Mutating a minibinder against a Hymenobacter DUF4142 domain-containing protein

Target, a DUF4142 domain-containing protein from Hymenobacter (possibly a single domain of it): MKTLPTLVFSLGLFLQQPSSLSAAPVRAAFAWQTSAAETAYTQLGNDAAAVVQRALGQTNDAAAIAILIGEGAKLQQRAQQLKPSYTQWISTLKPSQAEGVRRRVLSAGFTRYFGTLDTDPQLNNRIKQNPDLNKAIQNVMNTLGMAM

Starting minibinder: EIEFEEFSFGPFGLWQAKMSIQFDADLYIAKRIKEGDLTKEEYKKVIKKAKKKIEKVEKKYEEYQKKKRKQ

Modelled complex:
């Protein structure tokens, strides 16, 4: 593994379909394998959104940042564990399938929640006034941005 | 050419721009893997280029936020 850490970093979301993905038959291109990899990515996104939402429920920004840092580290570990299998899965997709993945991410519930960070004036203003809070939020959201 | 205006350029907009850059890099890498042509050097170059684009977007965001705070 290993030789190309950024590739692994950029595409690995999902280990779980545990064994199935290790089964060389490589049936990794099949729809149910695709669904499982995508399901784990979606769950990671849902959990990231829940962490941000819980942190922003704290009126004290230092308390919010502490939640984001602590839970963000757990999400980053999950993302790292998932990246190899997600990378393998993405590499099997046709262009139209890859575009479908992009569209489903953009329409996912976690993405709609993240959209409120721009559209809810109270959240937006709070985040703009505290760059450390913004950075902590971005770090949690970035667990979904794999190339970084 | 697109100018960044932004009354809506906030934390989500920043994230969305970075995710788009990452998806494009991942799709290119996936295409080259399927073609059997991706070398370690090419992979590193693609990732470095994506990281530079992400840094540029982050800098524009910070510049925008500084202007908003100073009014």

All structures and binding outcomes here are computational predictions, and none has been measured.

Round 1. The starting design, the first baseline, received L14Y and E55K. Binder L14, in the first helix, lay against target Q138, while E55, in the second, had no lasting contact. The pair left predicted binding about level, and the baseline stayed. The binder shifted and its R69 reached target P131, but Y14 simply took over the Q138 contact and K55 found no partner, so neither side chain seemed to add much.

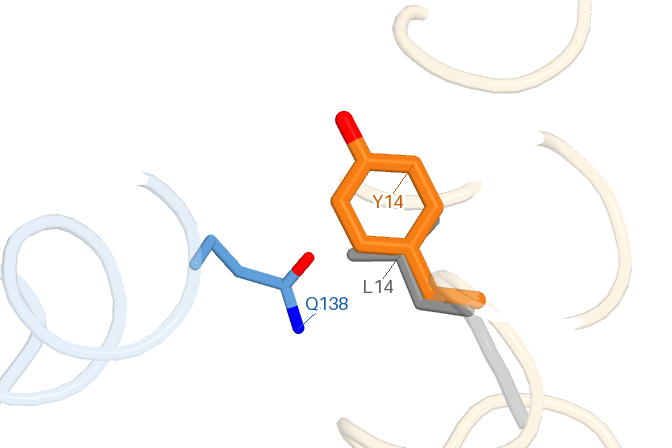
L14Y beside target Q138, with the old side chain in gray, the new one in orange and the target in blue. Throughout, dashed lines are the polar contacts of just the one model drawn; the text counts only contacts that most of the models share.

Round 2. L27W was combined with K51L. Binder L27, in the first helix, rested on target A98; K51, in the second, made no consistent contact. The predicted effect was strongly negative, and both were dropped. No reliable bound arrangement emerged, so there were no new contacts to read. Tryptophan may have been too bulky for the space beside A98, though K51L could also have contributed.

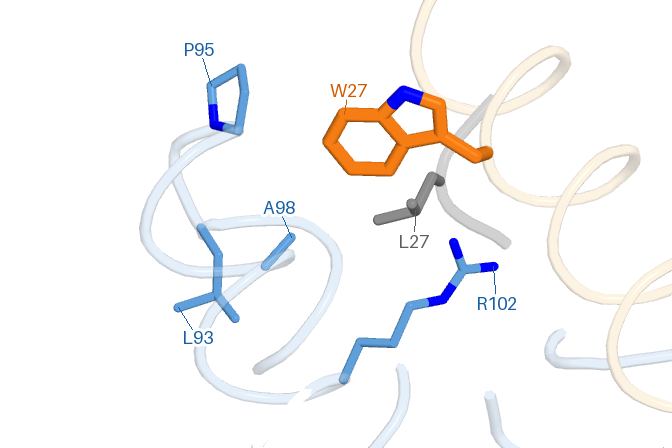
L27W with target L93, P95, A98 and R102.

Round 3. Q22L changed a first-helix glutamine that lay against target G145. This mutation was predicted to boost binding greatly and became the baseline. L22 kept the G145 contact and added target M148. The binder also resettled, bringing F9 to target K128, P11 to M141 and W15 to T111, while its hold on Q138 loosened and M19 left L144. Glycine has no side chain and so leaves its stretch of helix exposed; leucine probably covered that surface and the neighboring methionine better than a polar amide could.

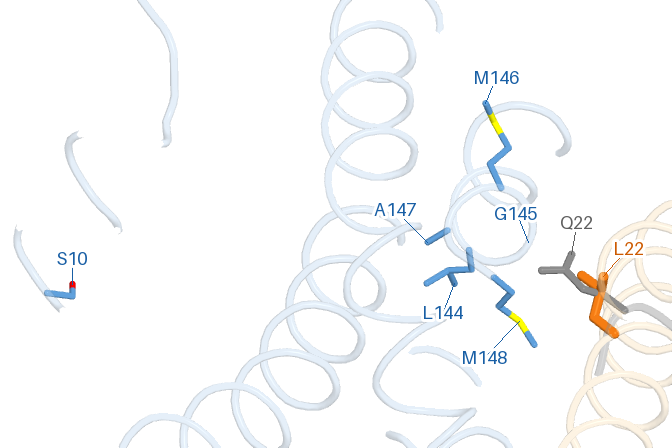
Q22L with target L144, G145, M146, A147 and M148.

Round 4. L14F was tried on the new baseline, where binder L14 only grazed target Q138. The design ranked about the same and was not kept. F14 made fuller contact with Q138, and some of the preceding round's peripheral changes reversed. Since neither tyrosine nor phenylalanine had helped, a ring against this polar glutamine appeared to offer little.

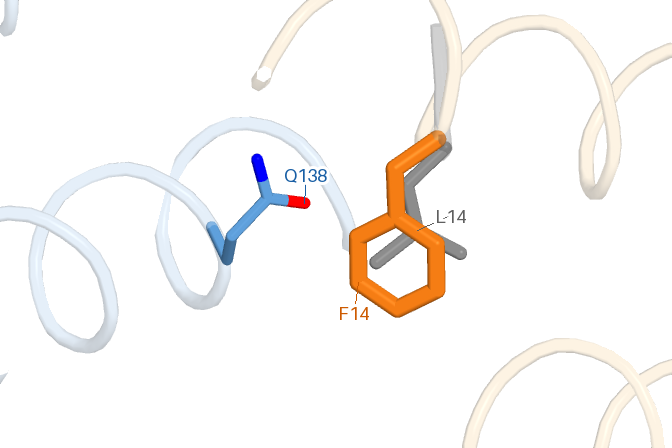
L14F next to target Q138.

Round 5. A30G and Y61V were made together. Binder A30, in the first helix, sat against target P95, and Y61, in the second, hydrogen-bonded to target N134. The pair came out behind in the prediction and was discarded. G30 only brushed target L93, V61 had no stable partner, and the binder's D26–Y86 hydrogen bond and K31–P95 contact with the target disappeared. Glycine removes a methyl group and tends to destabilize helices, while valine cannot replace tyrosine's hydroxyl; either could have caused the decline.

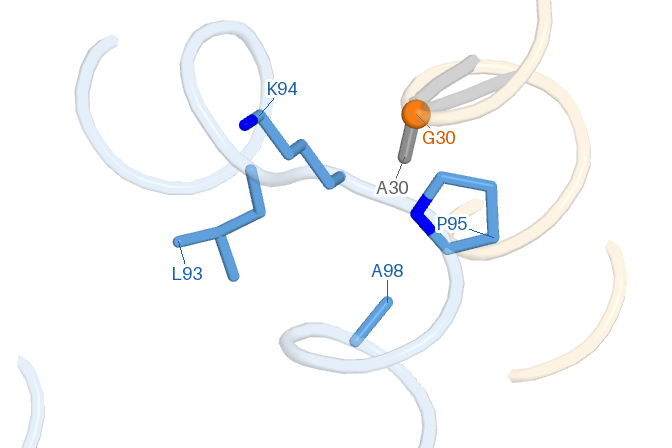
A30G with target L93, K94, P95 and A98.

Round 6. A30S was paired with Q65L. Binder A30 contacted target P95, while Q65, in the second helix, skimmed target N134. Predicted binding was essentially unchanged, so the baseline stood. S30 made slight contact with target L93, L65 lay against target K128, and binder Y64 gained a hydrogen bond to that lysine. Serine was probably small enough to be tolerated, and the gains at K128 may have been offset by losses, including binder F9's contact with the same residue.

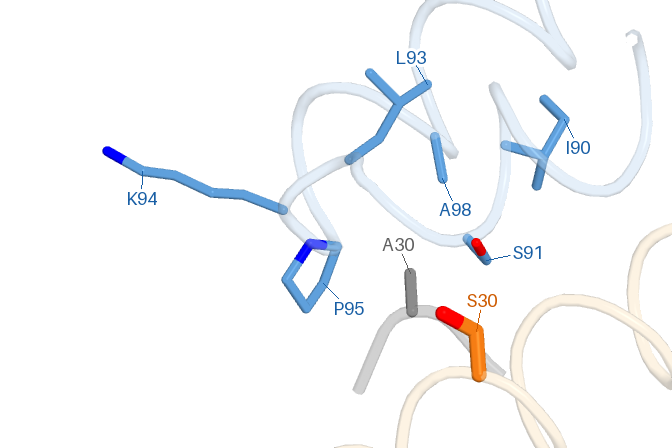
A30S with target I90, S91, L93, K94, P95 and A98.

Round 7. A30S was tried again, this time with L27I. In the baseline, both binder residues touched target P95, and L27 also reached E99. The prediction put this design level with the baseline, which was retained. I27 contacted target A98 and E99, and S30 hydrogen-bonded to the backbone of target L93 and K94. Those bonds may have done little more than replace bonds to water and the lost proline contacts.

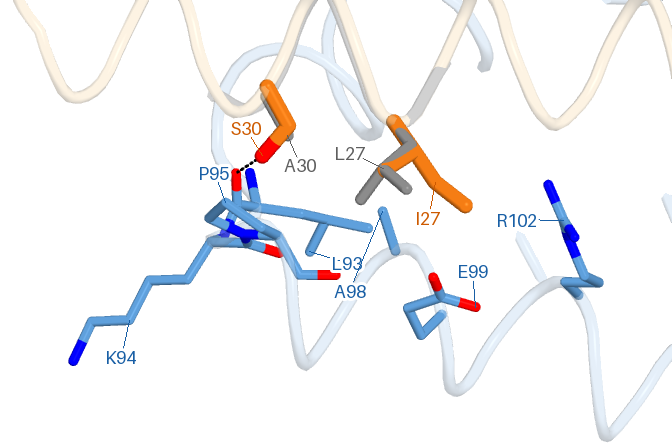
A30S and L27I with target L93, K94, P95, A98, E99 and R102.

Round 8. The mutations were L22F and I33L, both in the first helix. Binder L22 covered target G145 and M148, and I33 lay against target S91. The design was predicted to bind much worse and was set aside. Both new residues kept the same partners, so the contacts did not readily explain the drop. A rigid ring may have fitted less snugly over G145 than leucine, but I33L could not be excluded as a cause.

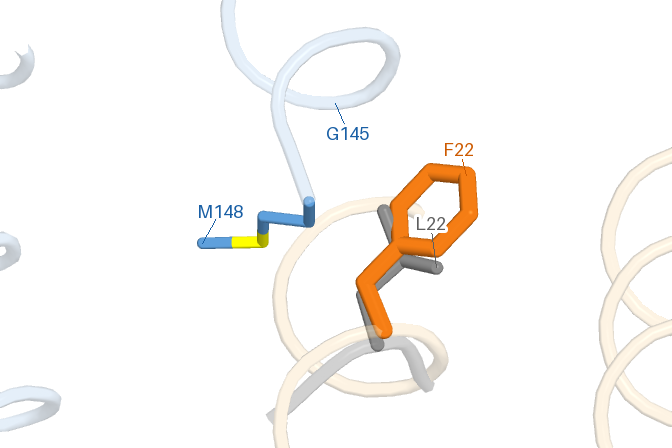
L22F against target G145 and M148.

Round 9. P11W replaced a first-helix proline nestled among target L117, I127, I137 and M141. It ranked far lower and was not carried forward. W11 spread over target L117, N134, I137, Q138 and M141, with a hydrogen bond to N134 and a backbone bond to D118. However, the binder moved, losing the bond from its G13 backbone to target D118 and the contact between its W15 and target T111. The large indole probably made room for itself at its neighbors' expense.

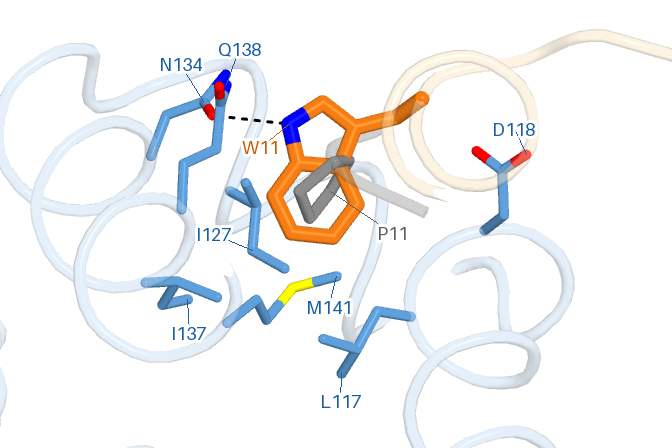
P11W with target L117, D118, I127, N134, I137, Q138 and M141.

Round 10. L22P and D26L altered successive turns of the first helix. Binder L22 lay over target G145 and M148; D26 touched target Y86 and I90 and hydrogen-bonded to Y86. Together they were predicted to diminish binding sharply, and the baseline held. The binder shifted, leaving P22 almost out of reach of G145 and M148, while L26 met target T87 and M148. Proline was the likelier cause, since it disrupts backbone hydrogen bonding in mid-helix, although the two were not tested apart.

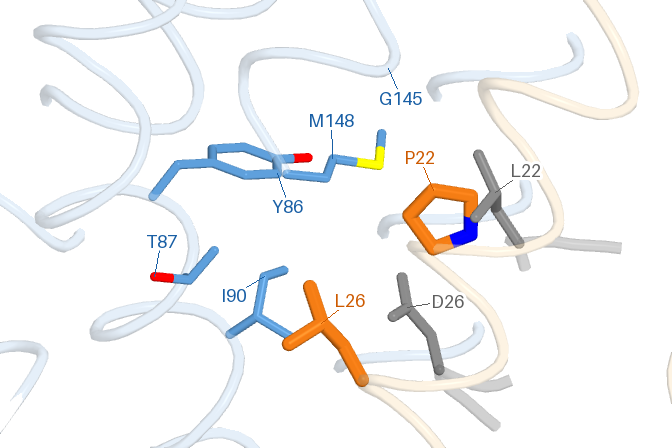
D26L and L22P with target Y86, T87, I90, G145 and M148.

Round 11. F12Y was combined with D26A. Binder F12, early in the first helix, lay across target T111, F114, G115 and D118, with its backbone bonded to D118. D26 contacted target Y86 and I90, hydrogen-bonding to the former. The predicted effect was neutral, and neither was adopted. Y12 preserved the phenylalanine's contacts, whereas A26 only grazed target I90 and M148. There was apparently room for a hydroxyl at position 12, and the bond to Y86 seemed dispensable.

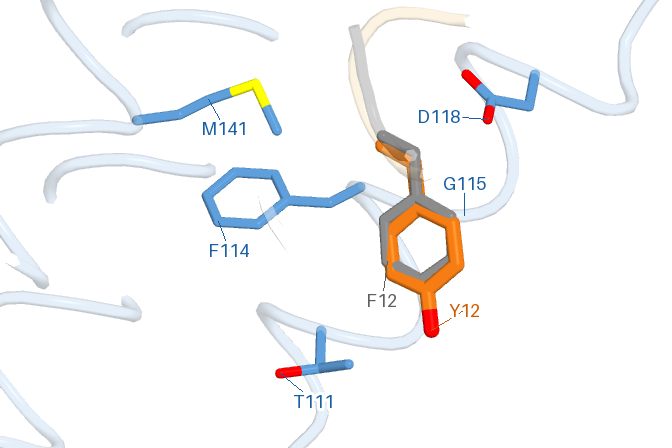
F12Y with target T111, F114, G115, D118 and M141.

Round 12. L22Y alone replaced the binder leucine over target G145 and M148. It came out far behind in the prediction, and leucine stayed. Y22 still reached both residues. Binder F9, P11 and D26 lost contacts, but the same losses had occurred in neutral rounds and explained little. Taken with L22F, this suggested that the site suited a compact aliphatic side chain better than an aromatic ring.

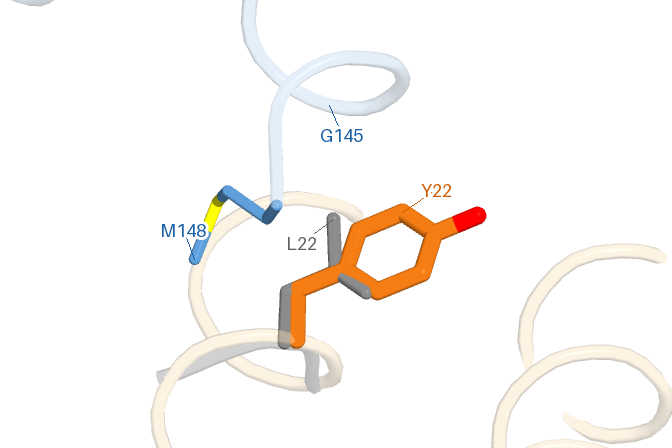
L22Y against target G145 and M148.

Round 13. G10Y and F23M were introduced together. Binder G10, in the loop before the first helix, made glancing contact with target D118 and N124; F23, within that helix, rested on target R102, V105 and M148. The predicted effect was large and negative, so both were discarded. Y10 only skimmed D118, N124 and K128, while M23 kept the old partners and added target L106. The loop may have needed glycine's backbone freedom, or methionine may have been a poor substitute for a flat ring against arginine and valine.

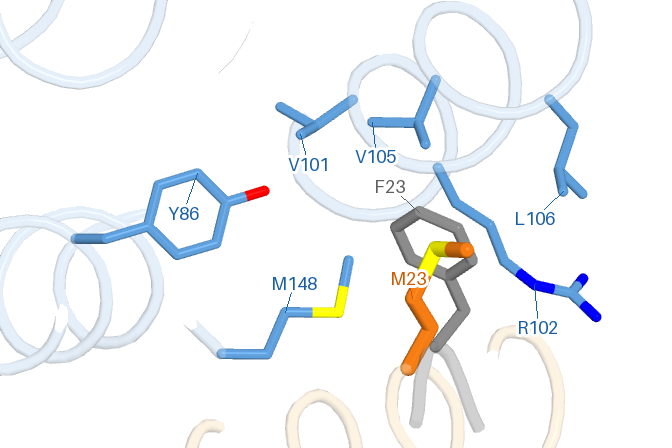
F23M with target Y86, V101, R102, V105, L106 and M148.

Round 14. A30M lengthened the binder side chain facing target P95. The design was predicted to bind worse and was not kept. M30 contacted target L93 and A98 instead of P95. With serine tolerated here, the likely reading was that the two proteins approached too closely at this point for a long side chain to fit comfortably.

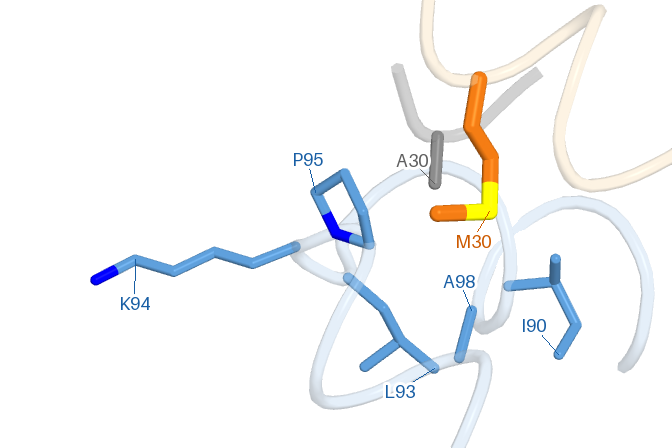
A30M with target I90, L93, K94, P95 and A98.

Round 15. F12W was paired with K31Q. Binder F12 covered target T111, F114, G115 and D118, and K31, farther along the first helix, touched target P95. This variant ranked much lower, leaving the baseline in place. Both replacements retained their partners, including the backbone bond from position 12 to D118, but the binder's placement changed. A site that accepted phenylalanine and tyrosine may have been too tight for tryptophan, though the contacts did not show this and K31Q was not tested separately.

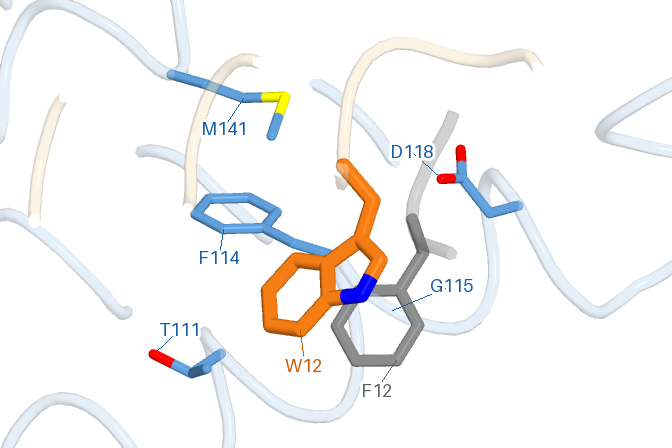
F12W with target T111, F114, G115, D118 and M141.

Round 16. D26Q and K34E were made in the first helix. Binder D26 lay against target Y86 and I90, with a hydrogen bond to Y86, and K34 touched target P95. The pair was predicted to bind better and became the baseline. Q26 gave up Y86 and bridged target I90 and M148, E34 stayed against P95, and binder Y43 lost contact with target T87. A longer, uncharged side chain may have suited that nonpolar pair, and glutamate may have complemented nearby target K94. Neither mutation could be credited alone.

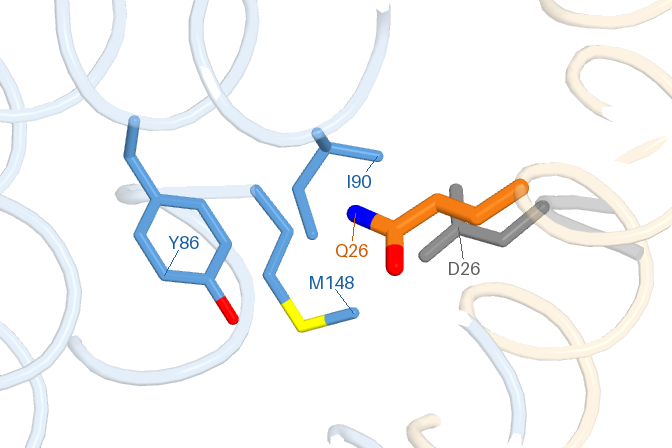
D26Q with target Y86, I90 and M148.

Round 17. P11T and D24S were tried on this baseline, in which binder P11 touched target I127 and D24 formed a salt bridge with target R102. The design came out about even in the prediction and was not adopted. T11 contacted target M141, hydrogen-bonded to N134 and made a backbone bond to D118. S24 had no consistent partner, and binder K51 came near the like-charged target K83. Threonine's gains may have balanced the lost salt bridge, or both changes may have mattered little.

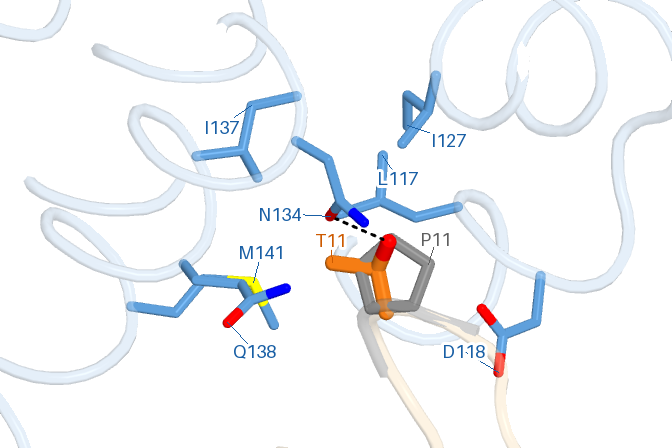
P11T with target L117, D118, I127, N134, I137, Q138 and M141.

Round 18. L27I was tested alone, replacing the binder leucine against target P95 and E99. It made no appreciable difference to predicted binding, and the baseline was kept. As in round 7, I27 exchanged P95 for target A98 while keeping E99. Either medium-sized aliphatic residue seemed to serve on this surface.

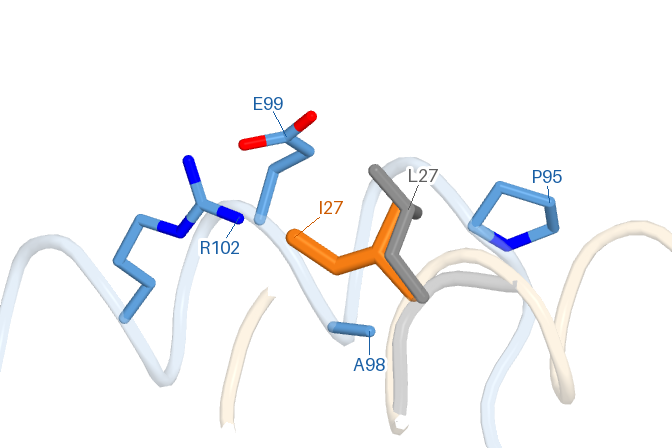
L27I with target P95, A98, E99 and R102.

The best design was that of round 16, carrying Q22L, D26Q and K34E. It ranked far higher than the start, with a confidently predicted interface.

Final sequence: EIEFEEFSFGPFGLWQAKMSILFDAQLYIAKRIEEGDLTKEEYKKVIKKAKKKIEKVEKKYEEYQKKKRKQ

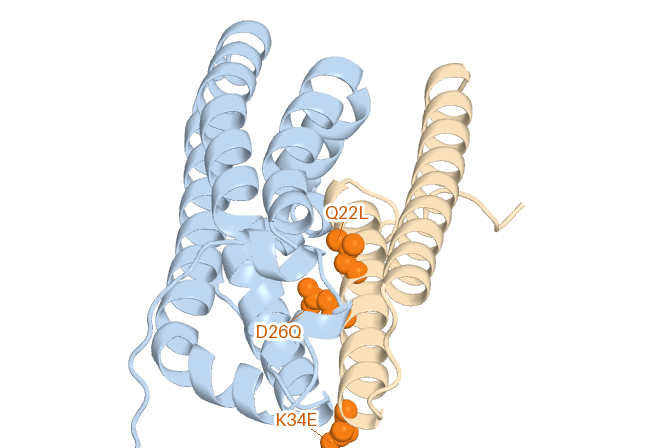
The final complex, with the target in pale blue, the binder in pale orange and the side chains changed from the start as orange spheres.

The predictions favored a binder whose first helix carried most of the interface, with nonpolar side chains matched closely in size to the target surface. The clearest preference was for leucine at binder position 22, over target G145 and M148. It ranked far above glutamine and tyrosine, and designs with phenylalanine or proline there also fell far behind, each with a second mutation.

At the start of that helix, the predictions favored a compact proline or threonine at position 11 and phenylalanine or tyrosine at 12, over target F114 and G115, with the backbone of residues 12 and 13 bonded to target D118. Binder W15 against target F114, M141 and L144, and K18 bonded to target N142, were retained but never varied. Farther along, the favored pattern was F23 against target R102 and V105, leucine or isoleucine at 27, and alanine or serine at 30 near target P95. Q26, against target I90 and M148, was favored jointly with E34.

The predictions argued against tryptophan at 11 and methionine at 30. Less certainly, because these came in paired mutations, they also argued against tryptophan at 12 or 27, against G10Y with F23M, and against A30G with Y61V, which removed the second helix's bond to target N134. Aromatic residues at 14 brought no predicted gain, and extra contacts did not by themselves raise a design's rank.